# Mutating a nanobody against a Clostridium thioredoxin family protein

The target was a thioredoxin family protein from Clostridium, or possibly one domain of it. The binder, a nanobody, sat on a mostly helical surface of mixed charged and nonpolar residues.

Target sequence: MMMKITASKEVENLINNEPISIVYFTGTTCMACDVIKEKVSEIIKGYPKVKMGIINGEEEVKLAADYSVFSLPLLILYVDGKESFRASRNFSVLEFTEILDRYYTMMEL

Starting nanobody: QVQLQESGGGLVQPGGSLRLSCAASGRTDNIISSSWFRQAPGKEREFVAVALWSVPLTFYADSVQGRFTVSRDDAKNTVYLQMNSLKPEDTAVYYCAIRRLDSSGRVTQYWGQGTQVTVSS

Structure prediction before any mutation:
């Protein structure tokens, strides 16, 4: 499930209330950003208990800075409220999926 | 599209060893991970081990850490679970599972039918 996020409280709620969550910072001038978003969206359908929040990092500059996001796109994986993995524009869909799968499988979700 | 068949279960004394096999057939490209689960009578199925496919990383449940080892033989499309220092608490039906990423970006999990392991004196 994907949701648009514009406030710090929404990010905190996502990270802390979900066993596994994804925070994805996007930009409007990046062609790869939409491709990555769509690939991740399809992947998480196979992991139904994973939630994803999408933040426009060009509009939410302070929020991006608060999460140490200094280039777009950036994908961050949180497990039990802690950052487990982050990936920039050199994003490997397979590597990300394997990392997600490890936690999802171990947590028996 | 993927069929999994476990084998190698049986009766063994405490402290003994068994090696389980999980033979995969069908569409075995783009595997994300292989995993083992077990279910004892009257209990919920529980995680035993997971091995990531493209990187050599394996993770275990605390209850089996140091006693169980996952390995694989890519030529045979077979995953193994080596179980050493077996305890009565390890008695369960053991299930092999894999997750596969297809060309449409969908992730599907496949299960074997299970193999019984009984640890009893």
């Amino acid at each position: 499930m994907m949701m648009k996020i514009t406030a710090s409280k929404e990010v905190e709620n996502l990270i802390n209330n979900e066993p596994i969550s994804i925070v994805y910072f996007t930009g409007t001038t990046c062609m790869a950003c939409d491709v990555i978003k769509e690939k991740v969206s399809e992947i998480i359908k196979g992991y139904p208990k994973v939630k994803m929040g999408i933040i426009n990092g060009e509009e939410e500059v302070k929020l991006a800075a608060d999460y140490s996001v200094f280039s777009l796109p950036l994908l961050i994986l949180y497990v039990d409220g802690k950052e487990s993995f982050r990936a920039s524009r050199n994003f490997s869909v397979l590597e990300f999926t394997e990392i997600l799968d490890r936690y999802y499988t171990m947590m028996e979700l | 599209q993927v069929q999994l068949q476990e084998s190698g279960g049986g009766l063994v004394q405490p402290g003994g060893s068994l090696r389980l096999s999980c033979a995969a057939s069908g569409r075995t490209d783009n595997i994300i991970s292989s995993s083992w689960f077990r279910q004892a009578p009257g209990k919920e199925r529980e995680f035993v081990a997971v091995a990531l496919w493209s990187v050599p990383l394996t993770f275990y449940a605390d209850s089996v850490q140091g006693r169980f080892t996952v390995s694989r033989d890519d030529a045979k499309n077979t995953v193994y679970l080596q179980m050493n220092s077996l305890k009565p608490e390890d008695t369960a039906v053991y299930y092999c599972a894999i997750r596969r990423l297809d060309s449409s970006g969908r992730v599907t999990q496949y299960w074997g039918q299970g193999t019984q392991v009984t640890v009893s004196s």

Residues are numbered sequentially along each chain, not by an antibody scheme. Every structure, and every verdict on binding, came from computation rather than experiment.

At the start, the binder's CDR1 lay against target T97, E98 and D101, and its CDR2 against E98, R102, T105 and M106. Framework F37 and F47 also met target T105, while CDR3 reached I43, Y47, D101 and T105. Each step mutated the best design so far, called the reference.

## Step 1: G105L

G105L, in CDR3, was predicted to favor binding. The glycine had only brushed target E42 and I43, whereas leucine rested against K39 and E42, probably using the nonpolar stems of those charged side chains. Binder L101 also gained target T97, though binder L52 loosened from E98 and R102. This became the reference.

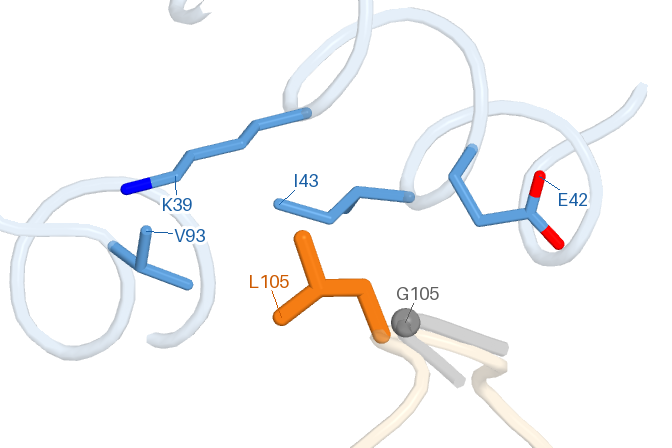
G105L near target K39, E42, I43 and V93, with the old side chain gray, the new one orange and target residues blue. Dashes in these pictures mark polar contacts in a single prediction; the text counts only contacts that most of the models share.

## Step 2: V50P and F59Y

With V50P and F59Y in CDR2, modelled binding was far weaker than for the reference. Proline lost valine's contact with target T105, and tyrosine kept M106 but not R102. The pose shifted, taking binder F37 and F47 off target T105. Proline may have distorted the strand, but the mutations were not separated.

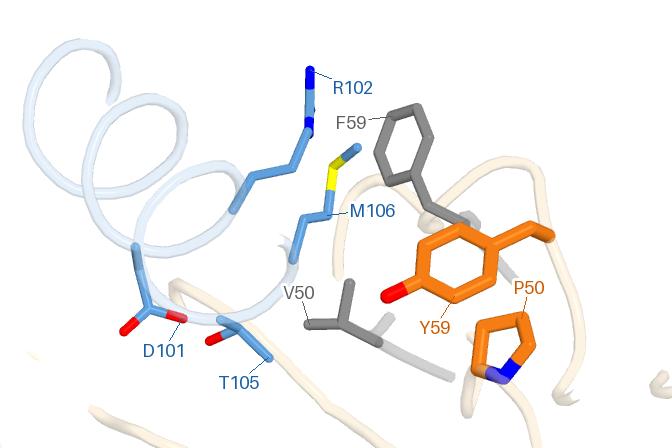
V50P and F59Y with target D101, R102, T105 and M106.

## Step 3: L52Y and L105W

L52Y in CDR2, with L105W in CDR3, impaired predicted binding. Where leucine had grazed target E98 and R102, tyrosine lay against both and hydrogen-bonded to D101 and the nearby backbone. Tryptophan traded target E42 for V93 and made a backbone hydrogen bond to I43. However, binder F37 and F47 lost contacts, suggesting that the added bulk unseated the framework.

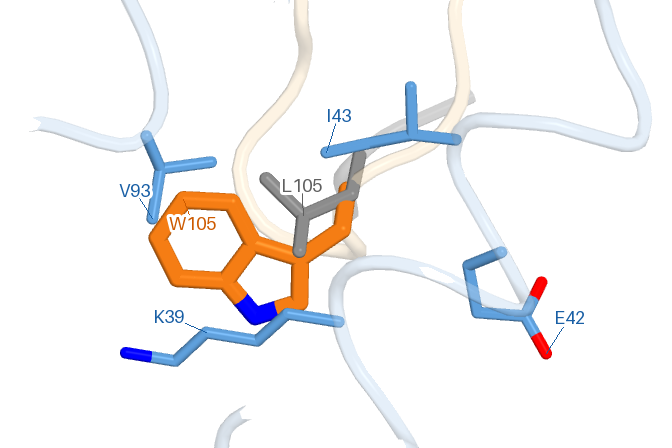
L105W with target K39, E42, I43 and V93.

## Step 4: S54L and L105G

Following S54L in CDR2 and L105G, the nanobody was expected to bind less tightly. Leucine 54 reached target L94 and kept the backbone hydrogen bond to E98, but lost the one from serine's hydroxyl. Glycine gave up the packing against target K39 and E42. That reversal of step 1 could explain the result by itself.

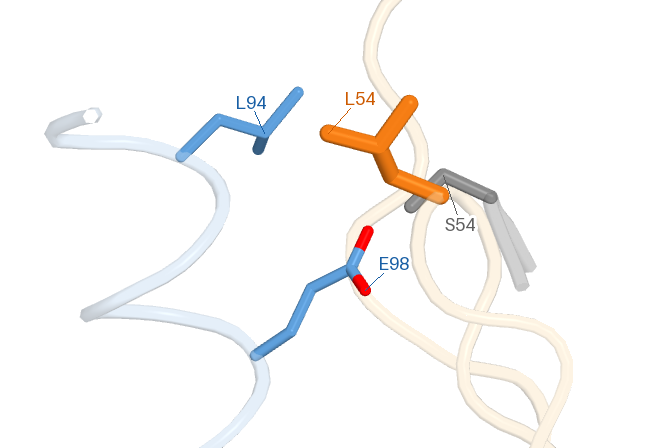
S54L with target L94 and E98.

## Step 5: S104A

S104A, in CDR3, was neutral for computed binding. Both serine and alanine only skimmed target E42, so the hydroxyl apparently contributed little. The reference kept serine.

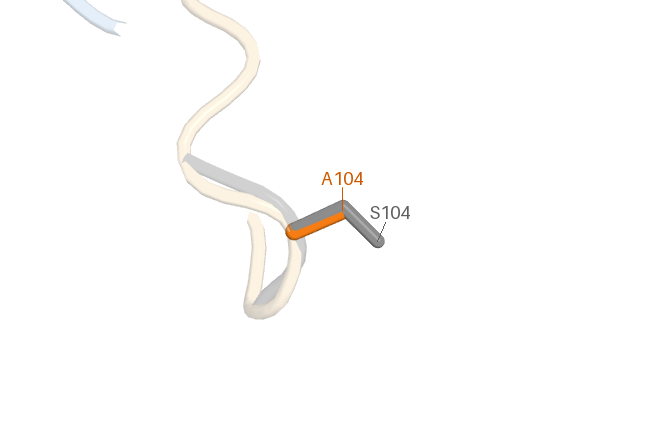
S104A, with no target residue close enough to draw.

## Step 6: L101I

With L101I in CDR3, predicted binding was stronger than for the reference. Leucine had leaned on target T97, while isoleucine sat only lightly against I43, V93 and T97. Binder L52, however, regained target E98 and R102, so the benefit may have come from better seating overall. The mutation was carried forward.

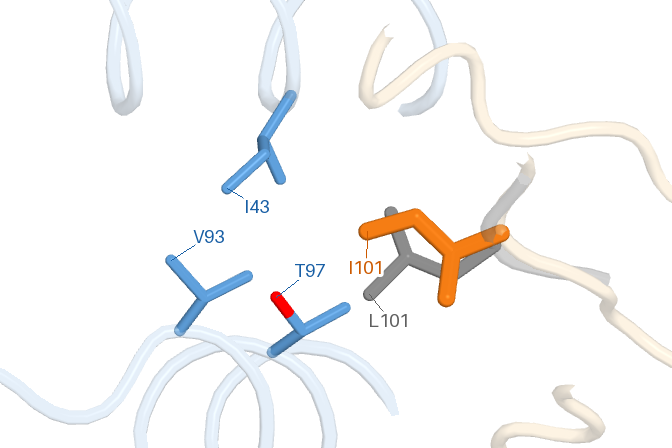
L101I with target I43, V93 and T97.

## Step 7: S35L and I101L

S35L in CDR1, with I101L, severely impaired modelled binding, and no reliable complex emerged. Leucine 101 had been accommodated before, which casts suspicion on S35L. That serine sat just at the edge of target T105, perhaps with no room for more bulk.

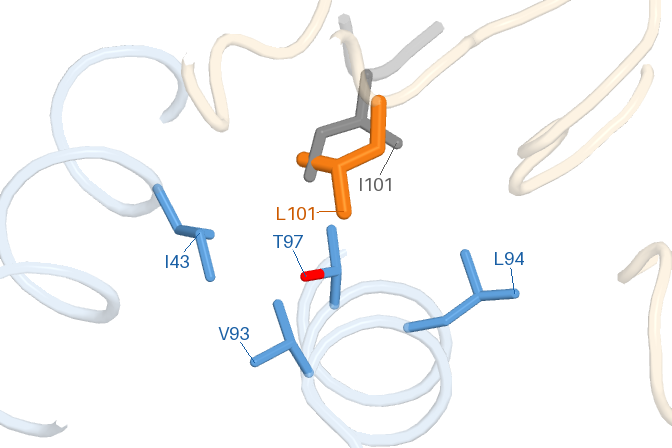
I101L with target I43, V93, L94 and T97.

## Step 8: S33D and L105A

After S33D in CDR1 and L105A, the binder was expected to hold far less tightly, and could not be placed with confidence. Serine had hydrogen-bonded to target D101, which would probably repel an aspartate. Alanine also removed most of the side chain facing target K39 and E42.

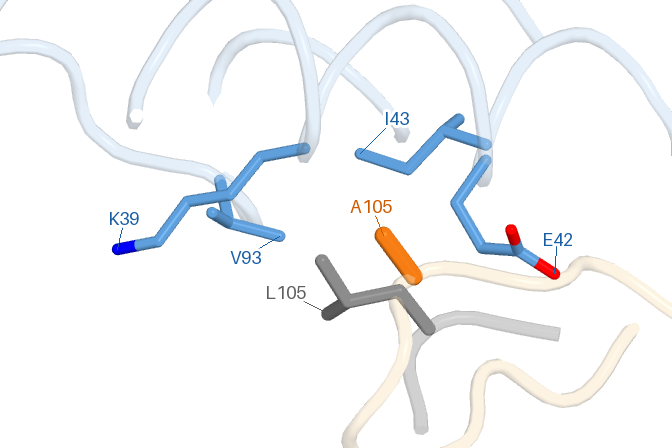
L105A laid onto the earlier design's pose, with target K39, E42, I43 and V93.

## Step 9: V50N and F59E

V50N with F59E was highly unfavorable for predicted binding. The original residues had covered target T105, R102 and M106. Asparagine instead hydrogen-bonded to target E95, and glutamate to S92 while touching L94. Binder F37, F47 and L52 all lost contacts, as though the nanobody had slid away once this nonpolar patch turned polar.

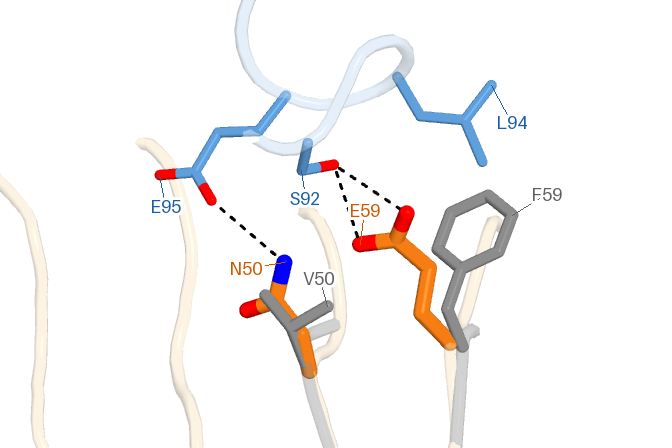
V50N and F59E, with the old binder laid onto the new pose, near target S92, L94 and E95.

## Step 10: L105I

With L105I, computed binding was weaker than for the reference. Isoleucine kept leucine's contacts with target K39 and E42 and added I43, so the contacts do not explain the loss. Branching nearer the backbone may have suited the loop less well.

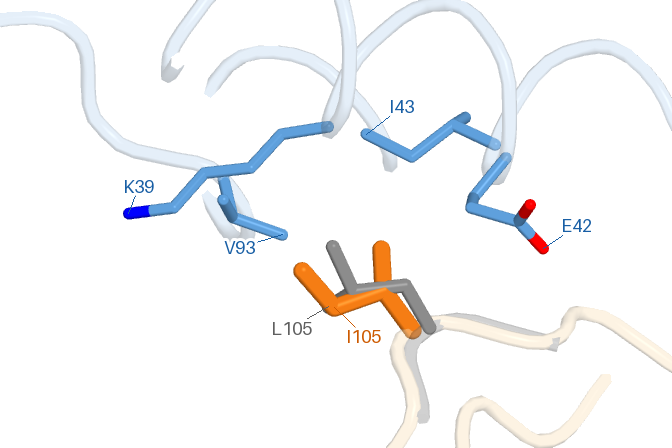
L105I with target K39, E42, I43 and V93.

## Step 11: N30G and P56G

N30G in CDR1, with P56G in CDR2, improved predicted binding. Neither position held a lasting target contact before or after, but binder V55 gained a backbone hydrogen bond to target E98. Extra flexibility may have let the loops settle, though neither glycine can be credited alone. Both entered the reference.

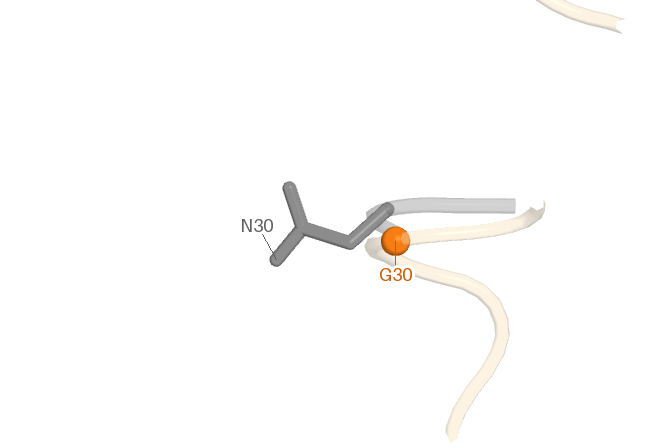
N30G, with no target residue close enough to draw.

## Step 12: S35R and I101T

Following S35R and I101T, binding was expected to be far weaker, with no dependable pose. Arginine put a long, charged chain where serine had just reached target T105, again suggesting crowding. Threonine made a position that now rested on target I43 more polar. Either could have been responsible.

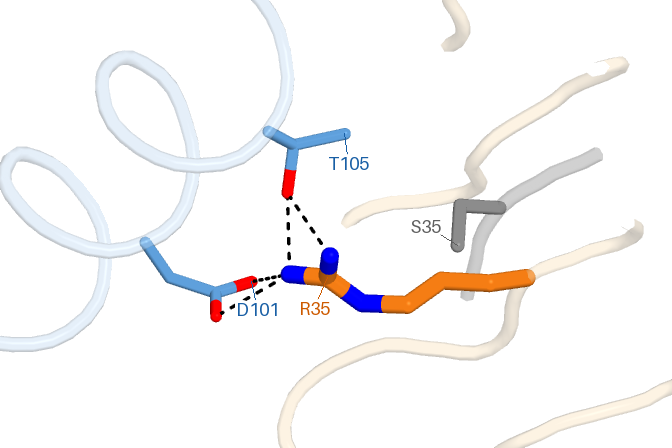
S35R with target D101 and T105.

## Step 13: S33P and L105K

S33P with L105K was very unfavorable in the model, which found no convincing complex. Proline could not donate serine's hydrogen bond to target D101. Lysine replaced leucine's packing with a positive charge near target E42, but also near K39.

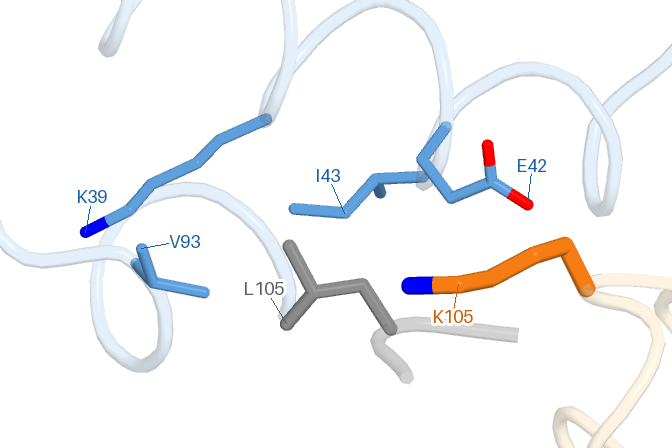
L105K laid onto the earlier design's pose, with target K39, E42, I43 and V93.

## Step 14: I32A and L105F

With I32A in CDR1 and L105F, predicted binding was weaker than for the reference. Isoleucine had spanned target T97, E98 and D101, whereas alanine only grazed L94 and E98. Phenylalanine behaved like the earlier tryptophan, leaving target E42 for V93 and bonding to I43 through the backbone. Either change in packing could have cost binding.

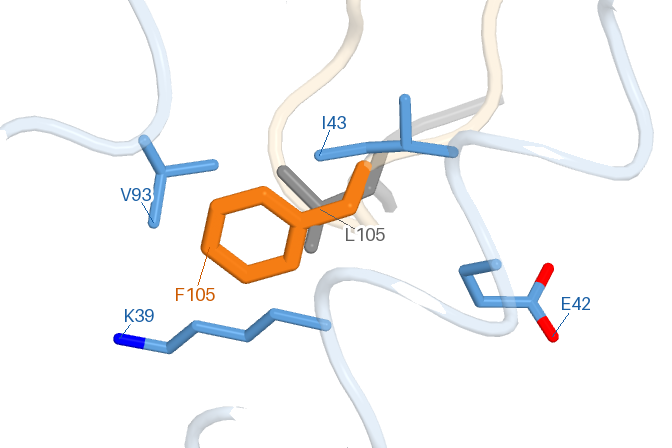
L105F with target K39, E42, I43 and V93.

## Step 15: R99K and L105K

R99K and L105K, both in CDR3, greatly impaired computed binding. Lysine 99 kept arginine's contact with target Y47 and its salt bridge to D101, but lost the hydrogen bond to T105. Lysine 105 left target K39 and E42 for V93. Binder I32 also slipped off target E98 and D101, and a new salt bridge from binder R106 to E42 did not compensate.

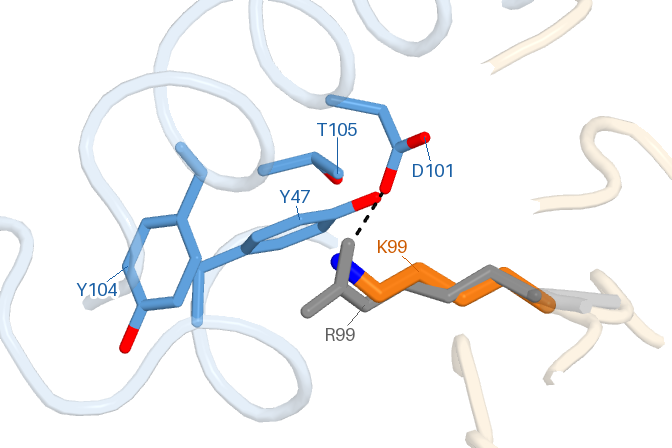
R99K with target Y47, D101, Y104 and T105.

## Step 16: R99Q

After R99Q alone, the nanobody was predicted to bind far less tightly, and its placement became unreliable. Neutral, shorter glutamine could not reproduce the salt bridge to target D101. Arginine's ability to engage target Y47, D101 and T105 together probably made it an anchor.

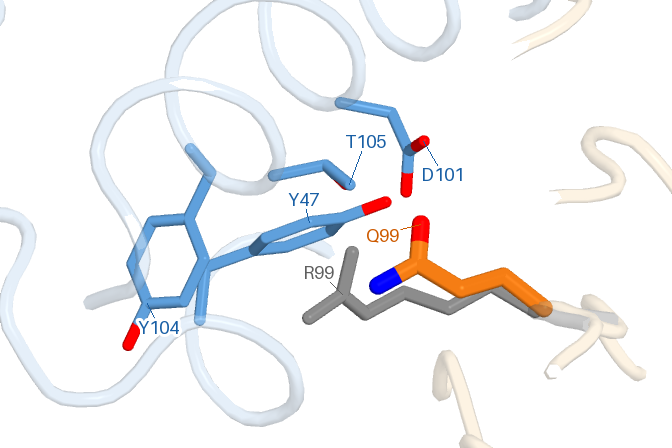
R99Q laid onto the earlier design's pose, with target Y47, D101, Y104 and T105.

## Step 17: I32V and L105G

I32V with L105G was unfavorable for modelled binding. Valine kept isoleucine's contacts with target T97, E98 and D101. Glycine lost leucine's packing, although its backbone bonded to target I43, and binder S103 and R106 made polar links to K39 and E42. Given step 1, the missing leucine was the likelier cause.

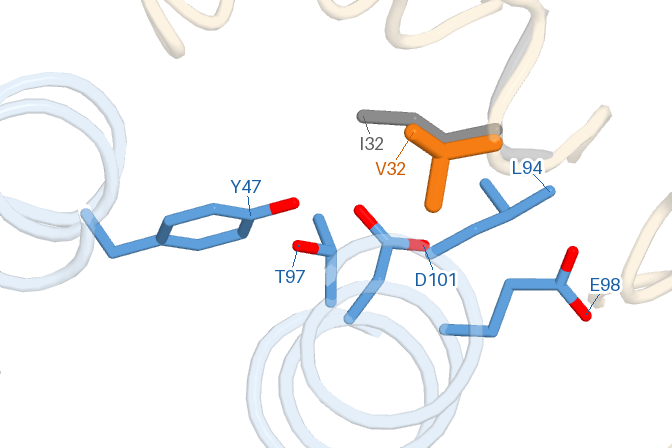
I32V with target Y47, L94, T97, E98 and D101.

## The final design

The best design came from step 11 and carried N30G, P56G, L101I and G105L. It had a confidently modelled interface and was predicted to bind far better than the starting nanobody.

Final nanobody: QVQLQESGGGLVQPGGSLRLSCAASGRTDGIISSSWFRQAPGKEREFVAVALWSVGLTFYADSVQGRFTVSRDDAKNTVYLQMNSLKPEDTAVYYCAIRRIDSSLRVTQYWGQGTQVTVSS

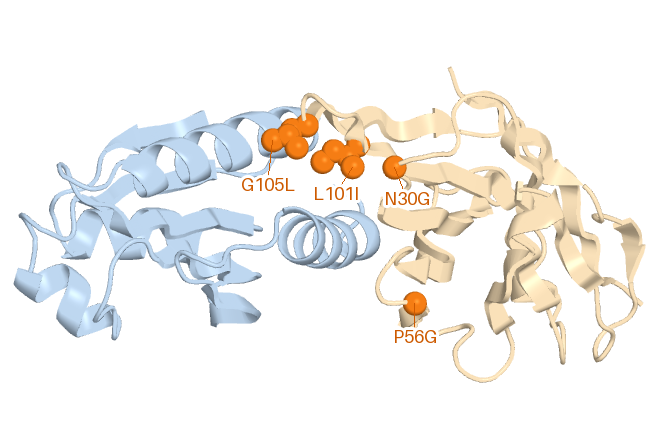
The final complex, with the target pale blue, the binder pale orange and side chains differing from the start as orange spheres.

## What this target wants

The predictions favor a polar anchor at target D101, with binder R99 supplying a salt bridge and S33 a hydrogen bond. Around it they favor nonpolar packing: binder F37, F47, V50 and F59 over target R102, T105 and M106, and an aliphatic residue at binder 32 against T97 and E98. Target E98 also takes hydrogen bonds from the binder's CDR2 backbone.

In CDR3, the models prefer leucine at 105 against target K39 and E42, and isoleucine at 101, which joins binder V107 against target I43. Glycines at binder 30 and 56 helped as a pair.

The predictions argue most directly against neutralizing binder R99 or exchanging L105 for glycine or isoleucine. Paired mutations also caution against bulk at binder 35, aspartate or proline at 33, polar residues at 50 and 59, and lysine or aromatics at 105. New contacts were no guarantee of better predicted binding, especially when the framework lost its seat.